Antibody Fv designs against a Herbaspirillum phosphopantetheine-binding protein

The target is a phosphopantetheine-binding protein from Herbaspirillum.

Target sequence, possibly a single domain: MEWINIINEVVPYTMGGARNGVKLTGEEESFYDVGLDSLDVAALSVYLCEVLAVPPSVERNGDLGNIADMIAFLDQHAVRRNLTVPQIRALLD

Starting Fv, numbered sequentially along each chain: VH: QVQLVQSGAEVKKPGSSVKVSCKASGGTFSNFLIIWVRQAPGQGLEWMGRIIPLFLTTNYAQKFQGRVTITADKSTTTAYMELSSLRSEDTAVYYCARYDLRSKEGILQDWGQGTLVTVSS VL: DIQMTQSPSTLSASVGDRVTITCRASQSVRSSLAWYQQKPGKAPKLLIYKASNLKSGVPSRFSGSGSGTEFTLTISSLQPDDFATYYCQQYHSTPGTFGQGTKLEIK

Predicted starting complex, target first:
Amino acid sequence: MEWINIINEVVPYTMGGARNGVKLTGEEESFYDVGLDSLDVAALSVYLCEVLAVPPSVERNGDLGNIADMIAFLDQHAVRRNLTVPQIRALLD
Amino acid sequence: QVQLVQSGAEVKKPGSSVKVSCKASGGTFSNFLIIWVRQAPGQGLEWMGRIIPLFLTTNYAQKFQGRVTITADKSTTTAYMELSSLRSEDTAVYYCARYDLRSKEGILQDWGQGTLVTVSS
Amino acid sequence: DIQMTQSPSTLSASVGDRVTITCRASQSVRSSLAWYQQKPGKAPKLLIYKASNLKSGVPSRFSGSGSGTEFTLTISSLQPDDFATYYCQQYHSTPGTFGQGTKLEIK
Repeated sequence: MEWINIINEVVPYTMGGARNGVKLTGEEESFYDVGLDSLDVAALSVYLCEVLAVPPSVERNGDLGNIADMIAFLDQHAVRRNLTVPQIRALLD
Repeated sequence: QVQLVQSGAEVKKPGSSVKVSCKASGGTFSNFLIIWVRQAPGQGLEWMGRIIPLFLTTNYAQKFQGRVTITADKSTTTAYMELSSLRSEDTAVYYCARYDLRSKEGILQDWGQGTLVTVSS
Repeated sequence: DIQMTQSPSTLSASVGDRVTITCRASQSVRSSLAWYQQKPGKAPKLLIYKASNLKSGVPSRFSGSGSGTEFTLTISSLQPDDFATYYCQQYHSTPGTFGQGTKLEIK
């Protein structure tokens, strides 16, 4: 649930997230089902990693199009926690 | 203004491997998504795989899983595609292309010039 | 994987003709569909992204339409420079698969 709120603050910075007004409720399975494409998911992963200061040494194979997989990845690797909305926006603007 | 310059043409024997480089100049490499696409003579475009160089996140087409390895070196702003266990049907022009993941003005896409790989006995 | 099927495989037309190339996806790709032009010996050139957005610098005689599973590329008045092979590509999901191509021959 807390990760969903962070994702919802970051997703509007993607083209598809902004264009489609994407907002997750927490019941969705796939980013692709809510109007994001593969470029949007790639951008979202980069933005989330930058906001949460995920170390650049962290490697992944595949994409993070499954929302539970994205949340598990962030939960395991996020360094910067307890962000406010203004702090998130300042990091992305 | 981003340029992708690929390594030169190669002639390979069946069963060997080839590693093609794709050097980016301009832009911010950490914001790129780099794809690899090949085109056999007289044939269409075939998506092979992609990498997000910032986190070395890869995805491969099922056809190439187990034979392709895509890597990147952030310090030299270079991506690499290695294809192993080469066969004659791997003869193709290999392209790299990039997207800028932070672009707010639509899709920014640039292509390398292509690298001909010929596999012959 | 999402399969992309183009029709026709080859199209012959005269200068000034209106031509339409069709691309069908095996499942919905929403609007995440690109069109490319490729001339012999050259890398592909992006024409249309998000099904209908014309890339800057591409002549306005090119247009794209469609969503879901059915897409069209239209050239409203064919010019000699338009002789090329055209590809669609979905980027809804990975792998970002291409159609097999349509060779446009100017008669």

All structures and changes in binding described here are predictions, not measurements.

The first design changes light-chain serine 32 to isoleucine. The serine lies against target Asp37 and hydrogen-bonds to it. In this binder, the replacement is predicted to reduce binding. Isoleucine still touches that aspartate but cannot hydrogen-bond to it, which probably outweighs the contacts gained elsewhere.

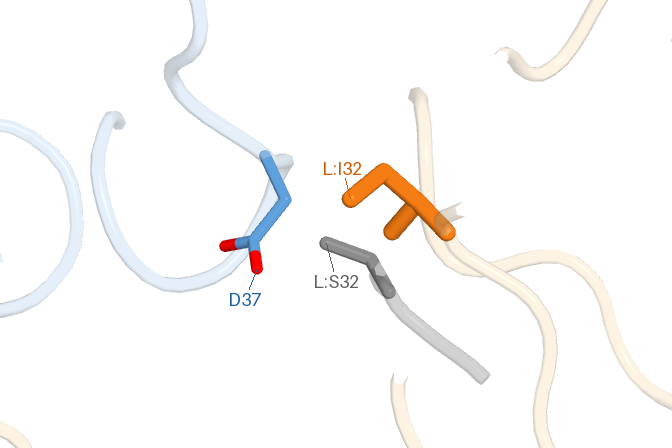
Light-chain serine 32 to isoleucine beside target Asp37, with the old side chain gray, the new one orange and target residues blue. Only one of the repeated predictions is pictured each time, with dashes for its possible hydrogen bonds; the discussion ignores those that don't recur across predictions.

The next design changes heavy-chain isoleucine 52 to leucine, asparagine 59 to leucine and leucine 101 to tyrosine. The isoleucine touches target Ala42 and the asparagine target Gly62; the leucine covers target Ala42, Ala43 and Val46, its backbone bonding to Tyr47. As modelled, this variant may well bind about as tightly as the running best. Heavy-chain Leu52 shifts to target Val46, Leu59 adds target Asp63, and Tyr101 loses target Ala42 and Tyr47. Gains and losses may cancel, and the starting design stays.

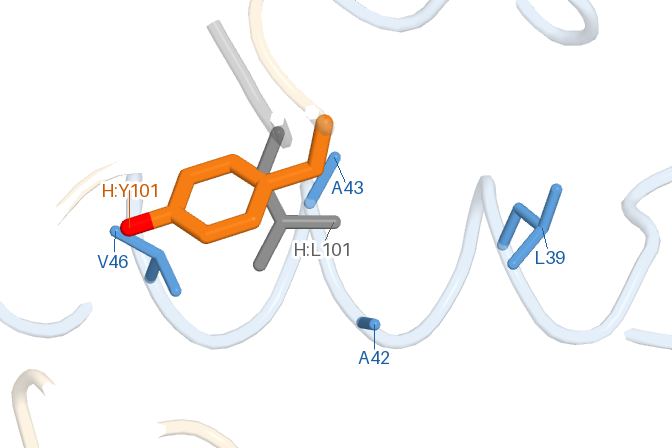
Heavy-chain leucine 101 to tyrosine, with target Leu39, Ala42, Ala43 and Val46.

Light-chain serine 32 to arginine again replaces a hydrogen-bond partner of target Asp37. In the prediction, it appears severely detrimental to binding. Arginine touches the aspartate without that bond and sits near target Arg19, while light-chain Lys50 loses its salt bridge to the aspartate. Repulsion between the arginines likely compounds these losses.

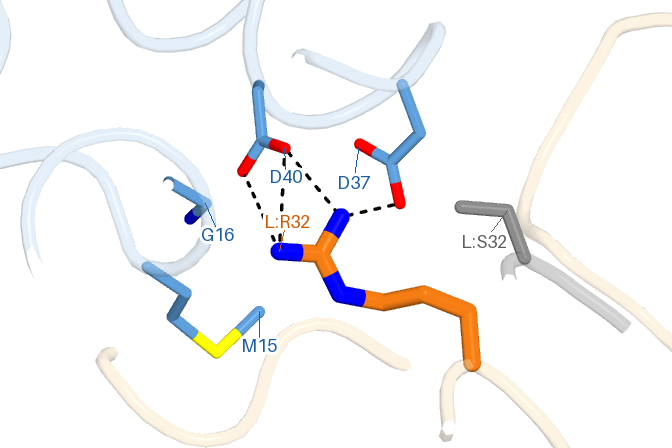
Light-chain serine 32 to arginine, with target Met15, Gly16, Asp37 and Asp40.

Heavy-chain tyrosine 99 to arginine replaces a ring resting on target Leu39. The computed consequence for complex formation is a loss. Arginine keeps the contact, but a charged, flexible side chain is probably a poorer partner for leucine.

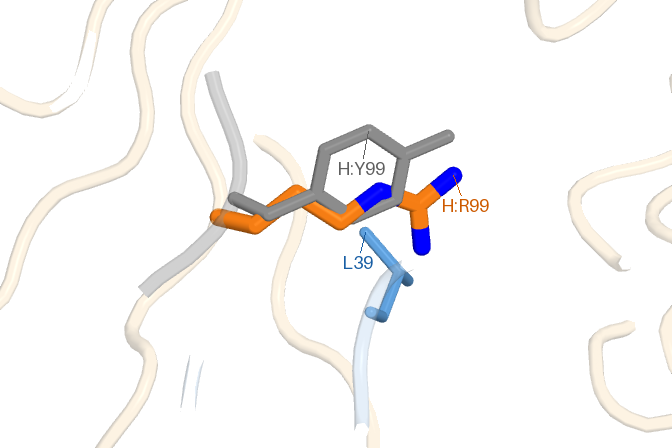
Heavy-chain tyrosine 99 to arginine, with target Leu39.

Heavy-chain isoleucine 52 to tyrosine comes with heavy-chain glycine 106 to glutamine. The isoleucine meets target Ala42, and the glycine grazes target Met15. One would expect this variant to bind more weakly than the running best. Tyrosine keeps the alanine contact, glutamine finds no lasting partner, and heavy-chain Leu54 leaves target Val46. Added bulk at either position could be responsible.

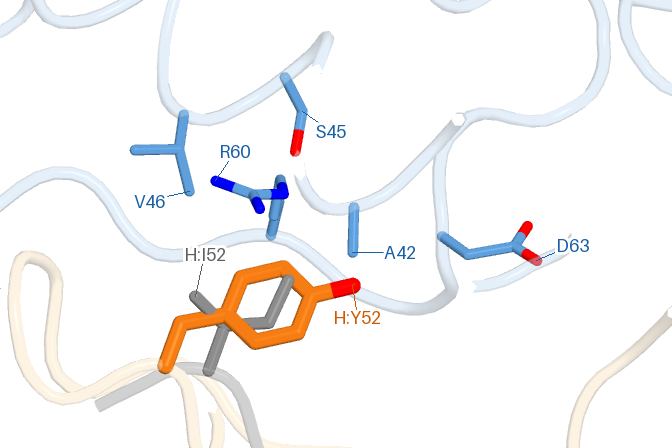
Heavy-chain isoleucine 52 to tyrosine, with target Ala42, Ser45, Val46, Arg60 and Asp63.

Light-chain glycine 96 to tryptophan alters a CDR-L3 position that has no stable target contact. In this binder, the replacement boosts predicted binding. Tryptophan hydrogen-bonds to target Ser38 and lies against Leu39. Its indole offers both an NH donor and a broad nonpolar face, which plausibly suits these neighbours. This becomes the running best.

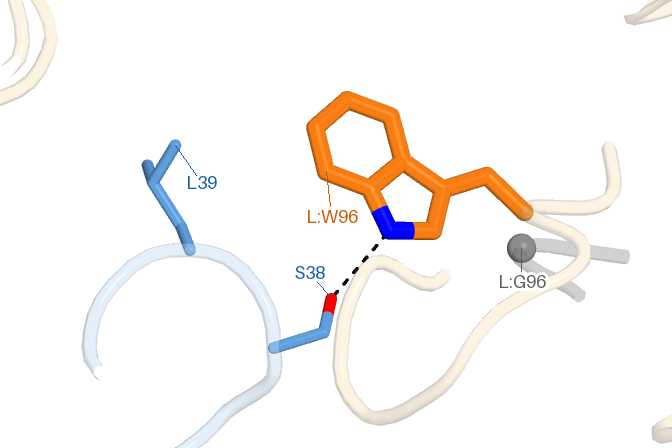
Light-chain glycine 96 to tryptophan, with target Ser38 and Leu39.

The next design combines heavy-chain arginine 102 to lysine, heavy-chain glutamine 109 to phenylalanine and light-chain histidine 92 to aspartate. The arginine forms a salt bridge with target Glu50, touches target Tyr47 and Leu92, and bonds to the latter's backbone. The glutamine has no steady contact, and the histidine pairs backbone to backbone with target Ser38. As modelled, the variant may well bind less tightly than the running best. The salt bridge and backbone pairing survive, and phenylalanine stays unengaged. Lysine lets go of target Leu92, however, and heavy-chain Leu101 loses its bond to target Tyr47. Arginine's reach may matter, though no replacement is isolated.

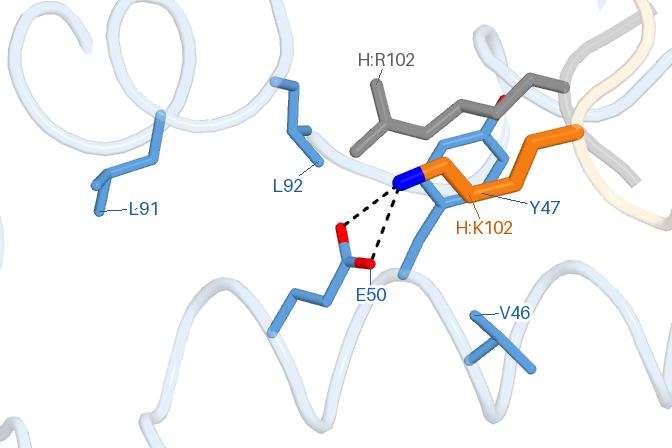
Heavy-chain arginine 102 to lysine, with target Val46, Tyr47, Glu50, Leu91 and Leu92.

Heavy-chain leucine 101 to arginine is paired with light-chain arginine 30 to alanine. The leucine covers target Ala42, Ala43 and Val46 and bonds through its backbone to Tyr47; the arginine bonds to the backbone of target Tyr32. The pair appears detrimental to predicted binding. The new arginine forms a salt bridge with target Glu50, but both hydrogen bonds and the target Ala42 contact disappear. The added charge pair seemingly cannot cover the combined losses.

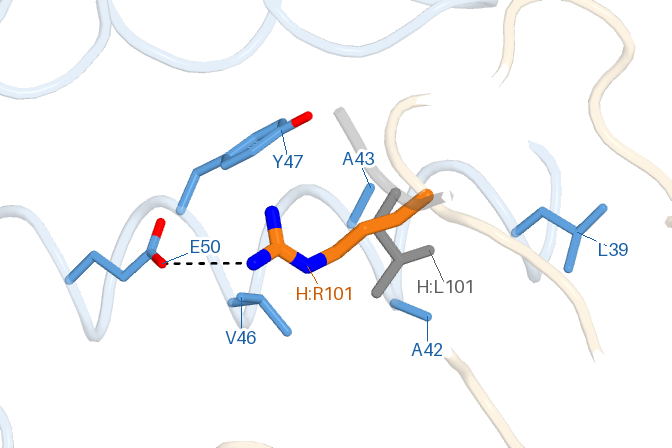
Heavy-chain leucine 101 to arginine, with target Ala42, Ala43, Val46, Tyr47 and Glu50.

Light-chain tyrosine 91 to arginine replaces a ring lying against target Asp37 and Leu39. For complex formation, the predicted result is a large loss. The backbone bond to target Ser38 persists, but the packing vanishes and no salt bridge replaces it. The ring's shape probably matters more here than a complementary charge.

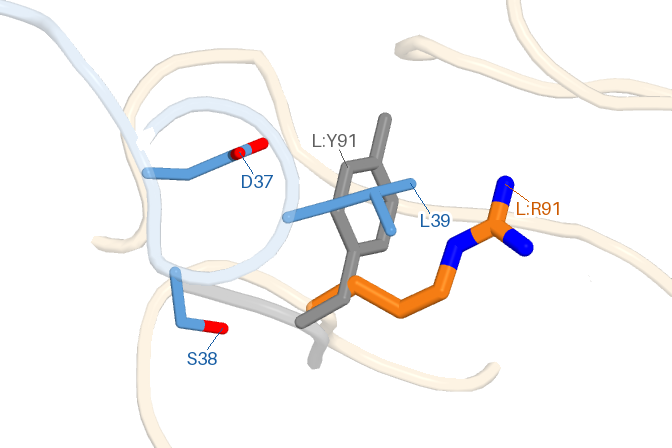
Light-chain tyrosine 91 to arginine, with target Asp37, Ser38 and Leu39.

Light-chain histidine 92 to tyrosine changes a residue whose only contact is a backbone bond with target Ser38. One would expect this variant to bind more tightly than the running best. Tyrosine retains the bond and settles against target Tyr32 and Asp37, likely burying more surface. It is carried forward.

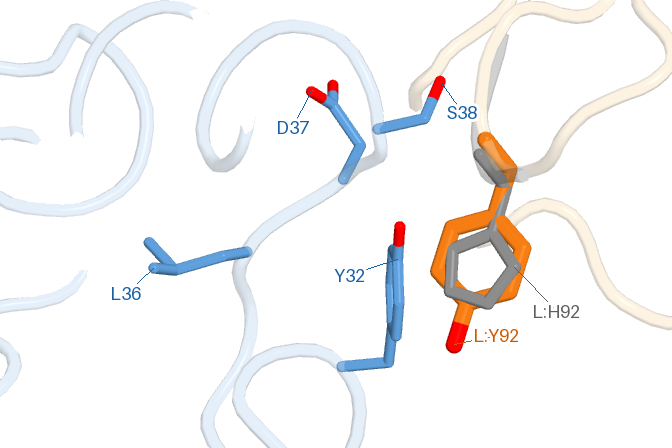
Light-chain histidine 92 to tyrosine, with target Tyr32, Leu36, Asp37 and Ser38.

Heavy-chain isoleucine 52 to leucine now comes alone, at the contact with target Ala42. In this binder, it reduces predicted binding. Leucine only brushes target Ala42 and Val46. Although nearby residues gain contacts, its different branching may fit less snugly in this background.

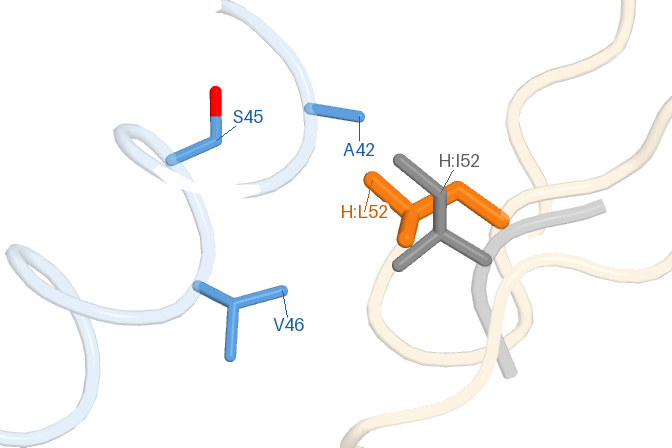
Heavy-chain isoleucine 52 to leucine, with target Ala42, Ser45 and Val46.

Heavy-chain leucine 108 to aspartate changes a CDR-H3 residue with no persistent target contact. Taken alone, the modelled variant may well bind as tightly as the running best. Aspartate is equally unengaged, which may explain the result, and the running best stands.

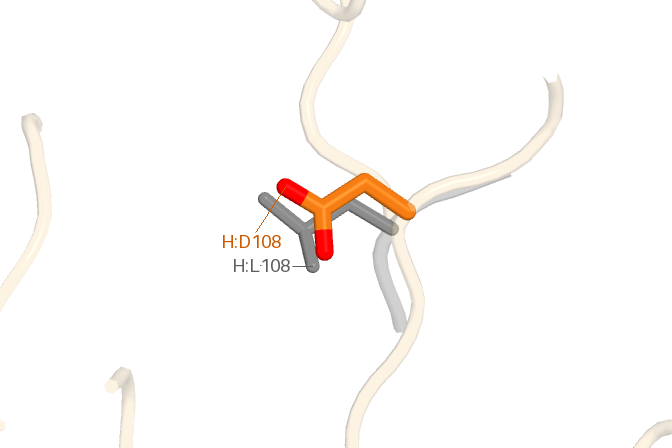
Heavy-chain leucine 108 to aspartate, with no target residue close enough to draw.

Heavy-chain threonine 28 to isoleucine alters a CDR-H1 residue that also lacks a steady partner. It appears inconsequential for predicted binding. Isoleucine is probably too distant to use its nonpolar surface on the target, and is not kept.

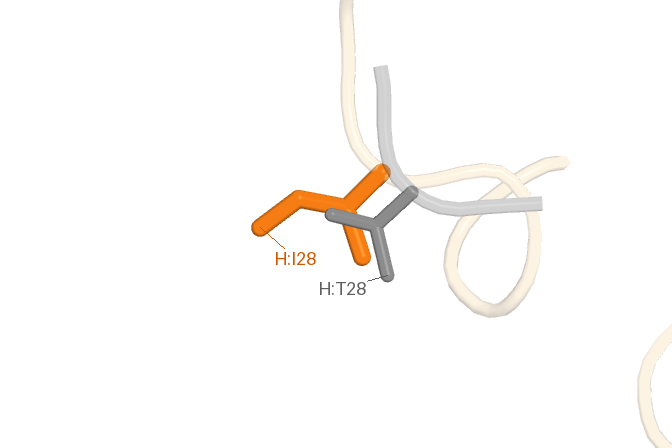
Heavy-chain threonine 28 to isoleucine, with no target residue close enough to draw.

Heavy-chain isoleucine 52 to leucine and leucine 108 to aspartate now come together; of the old residues, only the isoleucine touches the target, at Ala42. The computed consequence for complex formation is a gain. The new leucine skims target Ala42 and Val46, and aspartate remains unengaged. Nearby, heavy-chain Leu54 gains target Ser45 and Cys49, and heavy-chain Phe55 also reaches that serine. Since neither replacement helps alone, the pair may reseat CDR-H2, but the contacts do not explain the aspartate's role. Both are carried forward.

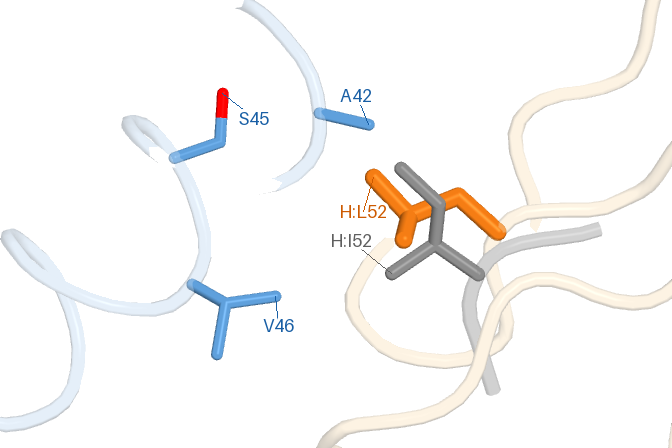
Heavy-chain isoleucine 52 to leucine in the paired design, with target Ala42, Ser45 and Val46.

The next design changes heavy-chain phenylalanine 55 to leucine, heavy-chain isoleucine 107 to proline and light-chain lysine 50 to isoleucine. The phenylalanine sits among target Ser45, Cys49, Arg60, Leu64 and Phe73, and the isoleucine on target Leu39. The lysine contacts target Met15 and Arg19 and forms salt bridges with Asp37 and Asp40. One would expect tighter binding than with the running best. Leucine trades target Ser45 and Leu64 for Val58, proline grazes target Met15, and the new isoleucine rests on target Met15 and Arg19 without the salt bridges. Heavy-chain Leu33 also gains target Ala42. Better nonpolar fit may offset the lost charge pairs, but the credit cannot be divided. All three are kept.

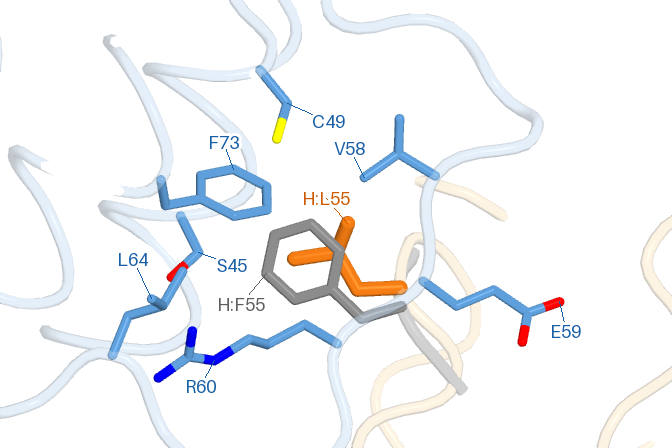
Heavy-chain phenylalanine 55 to leucine, with target Ser45, Cys49, Val58, Arg60, Leu64 and Phe73.

Heavy-chain leucine 56 to glycine is combined with light-chain tyrosine 92 to glutamine. The leucine touches target Glu59; the tyrosine touches target Asp37 and hydrogen-bonds to Tyr32 and Ser38. In this binder, the pair leaves predicted binding essentially unaltered. Glycine merely brushes target Arg60. Glutamine keeps the target Asp37 contact and Ser38 backbone pairing, and bonds to the backbone of target Leu36, perhaps compensating for the ring. Neither is adopted.

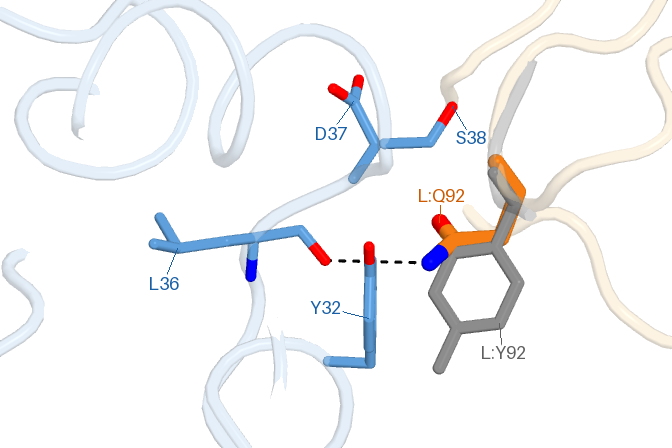
Light-chain tyrosine 92 to glutamine, with target Tyr32, Leu36, Asp37 and Ser38.

Heavy-chain leucine 56 to glycine follows by itself, removing the side chain beside target Glu59. Taken alone, this variant may well match the running best in predicted binding. Glycine again only skirts target Arg60, suggesting that leucine gains little from lying against a glutamate. The running best is unchanged.

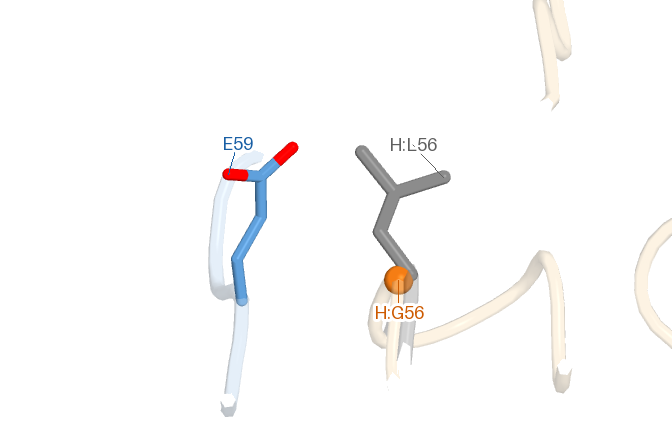
Heavy-chain leucine 56 to glycine, with target Glu59.

Another design changes heavy-chain leucine 33 to glutamate, heavy-chain leucine 56 to glutamate and light-chain serine 32 to histidine. The old residues contact target Ala42, Glu59 and Asp37, respectively. The combination appears highly detrimental to predicted binding. The complex cannot be modelled reliably, so the new contacts are unknown. Charge against a nonpolar patch, repulsion between glutamates and loss of the serine's hydrogen bond are all possible causes.

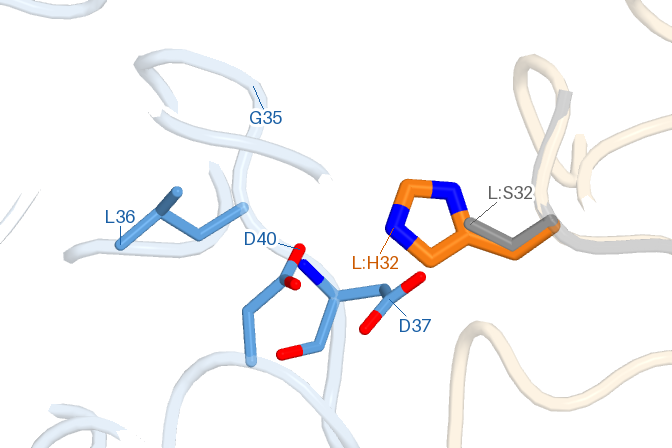
Light-chain serine 32 to histidine, laid onto the earlier design's pose, with target Gly35, Leu36, Asp37 and Asp40.

The best design overall carries heavy-chain Leu52, Leu55, Pro107 and Asp108 with light-chain Ile50, Tyr92 and Trp96. Its interface is confidently modelled, and it is predicted to bind far better than the start.

Final sequence: VH: QVQLVQSGAEVKKPGSSVKVSCKASGGTFSNFLIIWVRQAPGQGLEWMGRILPLLLTTNYAQKFQGRVTITADKSTTTAYMELSSLRSEDTAVYYCARYDLRSKEGPDQDWGQGTLVTVSS VL: DIQMTQSPSTLSASVGDRVTITCRASQSVRSSLAWYQQKPGKAPKLLIYIASNLKSGVPSRFSGSGSGTEFTLTISSLQPDDFATYYCQQYYSTPWTFGQGTKLEIK

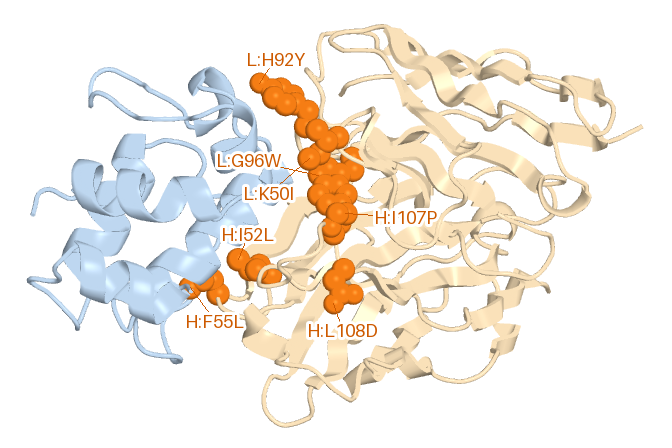
The final complex, with the target pale blue, the binder pale orange and side chains that differ from the start as orange spheres.

The predictions favor aromatic side chains around target Asp37, Ser38 and Leu39: light-chain Tyr91 and Trp96, and heavy-chain Tyr99. At light-chain 92, tyrosine or seemingly glutamine can cover that aspartate, while light-chain 32 does best as a small, hydrogen-bonding serine.

Along the target helix from Ala42 to Cys49, and toward target Val58 and Phe73, they favor nonpolar residues, here heavy-chain leucines 33, 54, 55 and 101, with heavy-chain Arg102 reaching target Glu50 and Leu92. That preference rests on modelled contacts and combined replacements. Heavy-chain Leu52 is favored in company with Asp108, while heavy-chain 28 tolerates isoleucine and 56 tolerates glycine.

The predictions argue against bulk at light-chain 32, especially positively charged bulk near target Arg19, and against exchanging well-packed rings for arginine, even with an acidic target residue close by.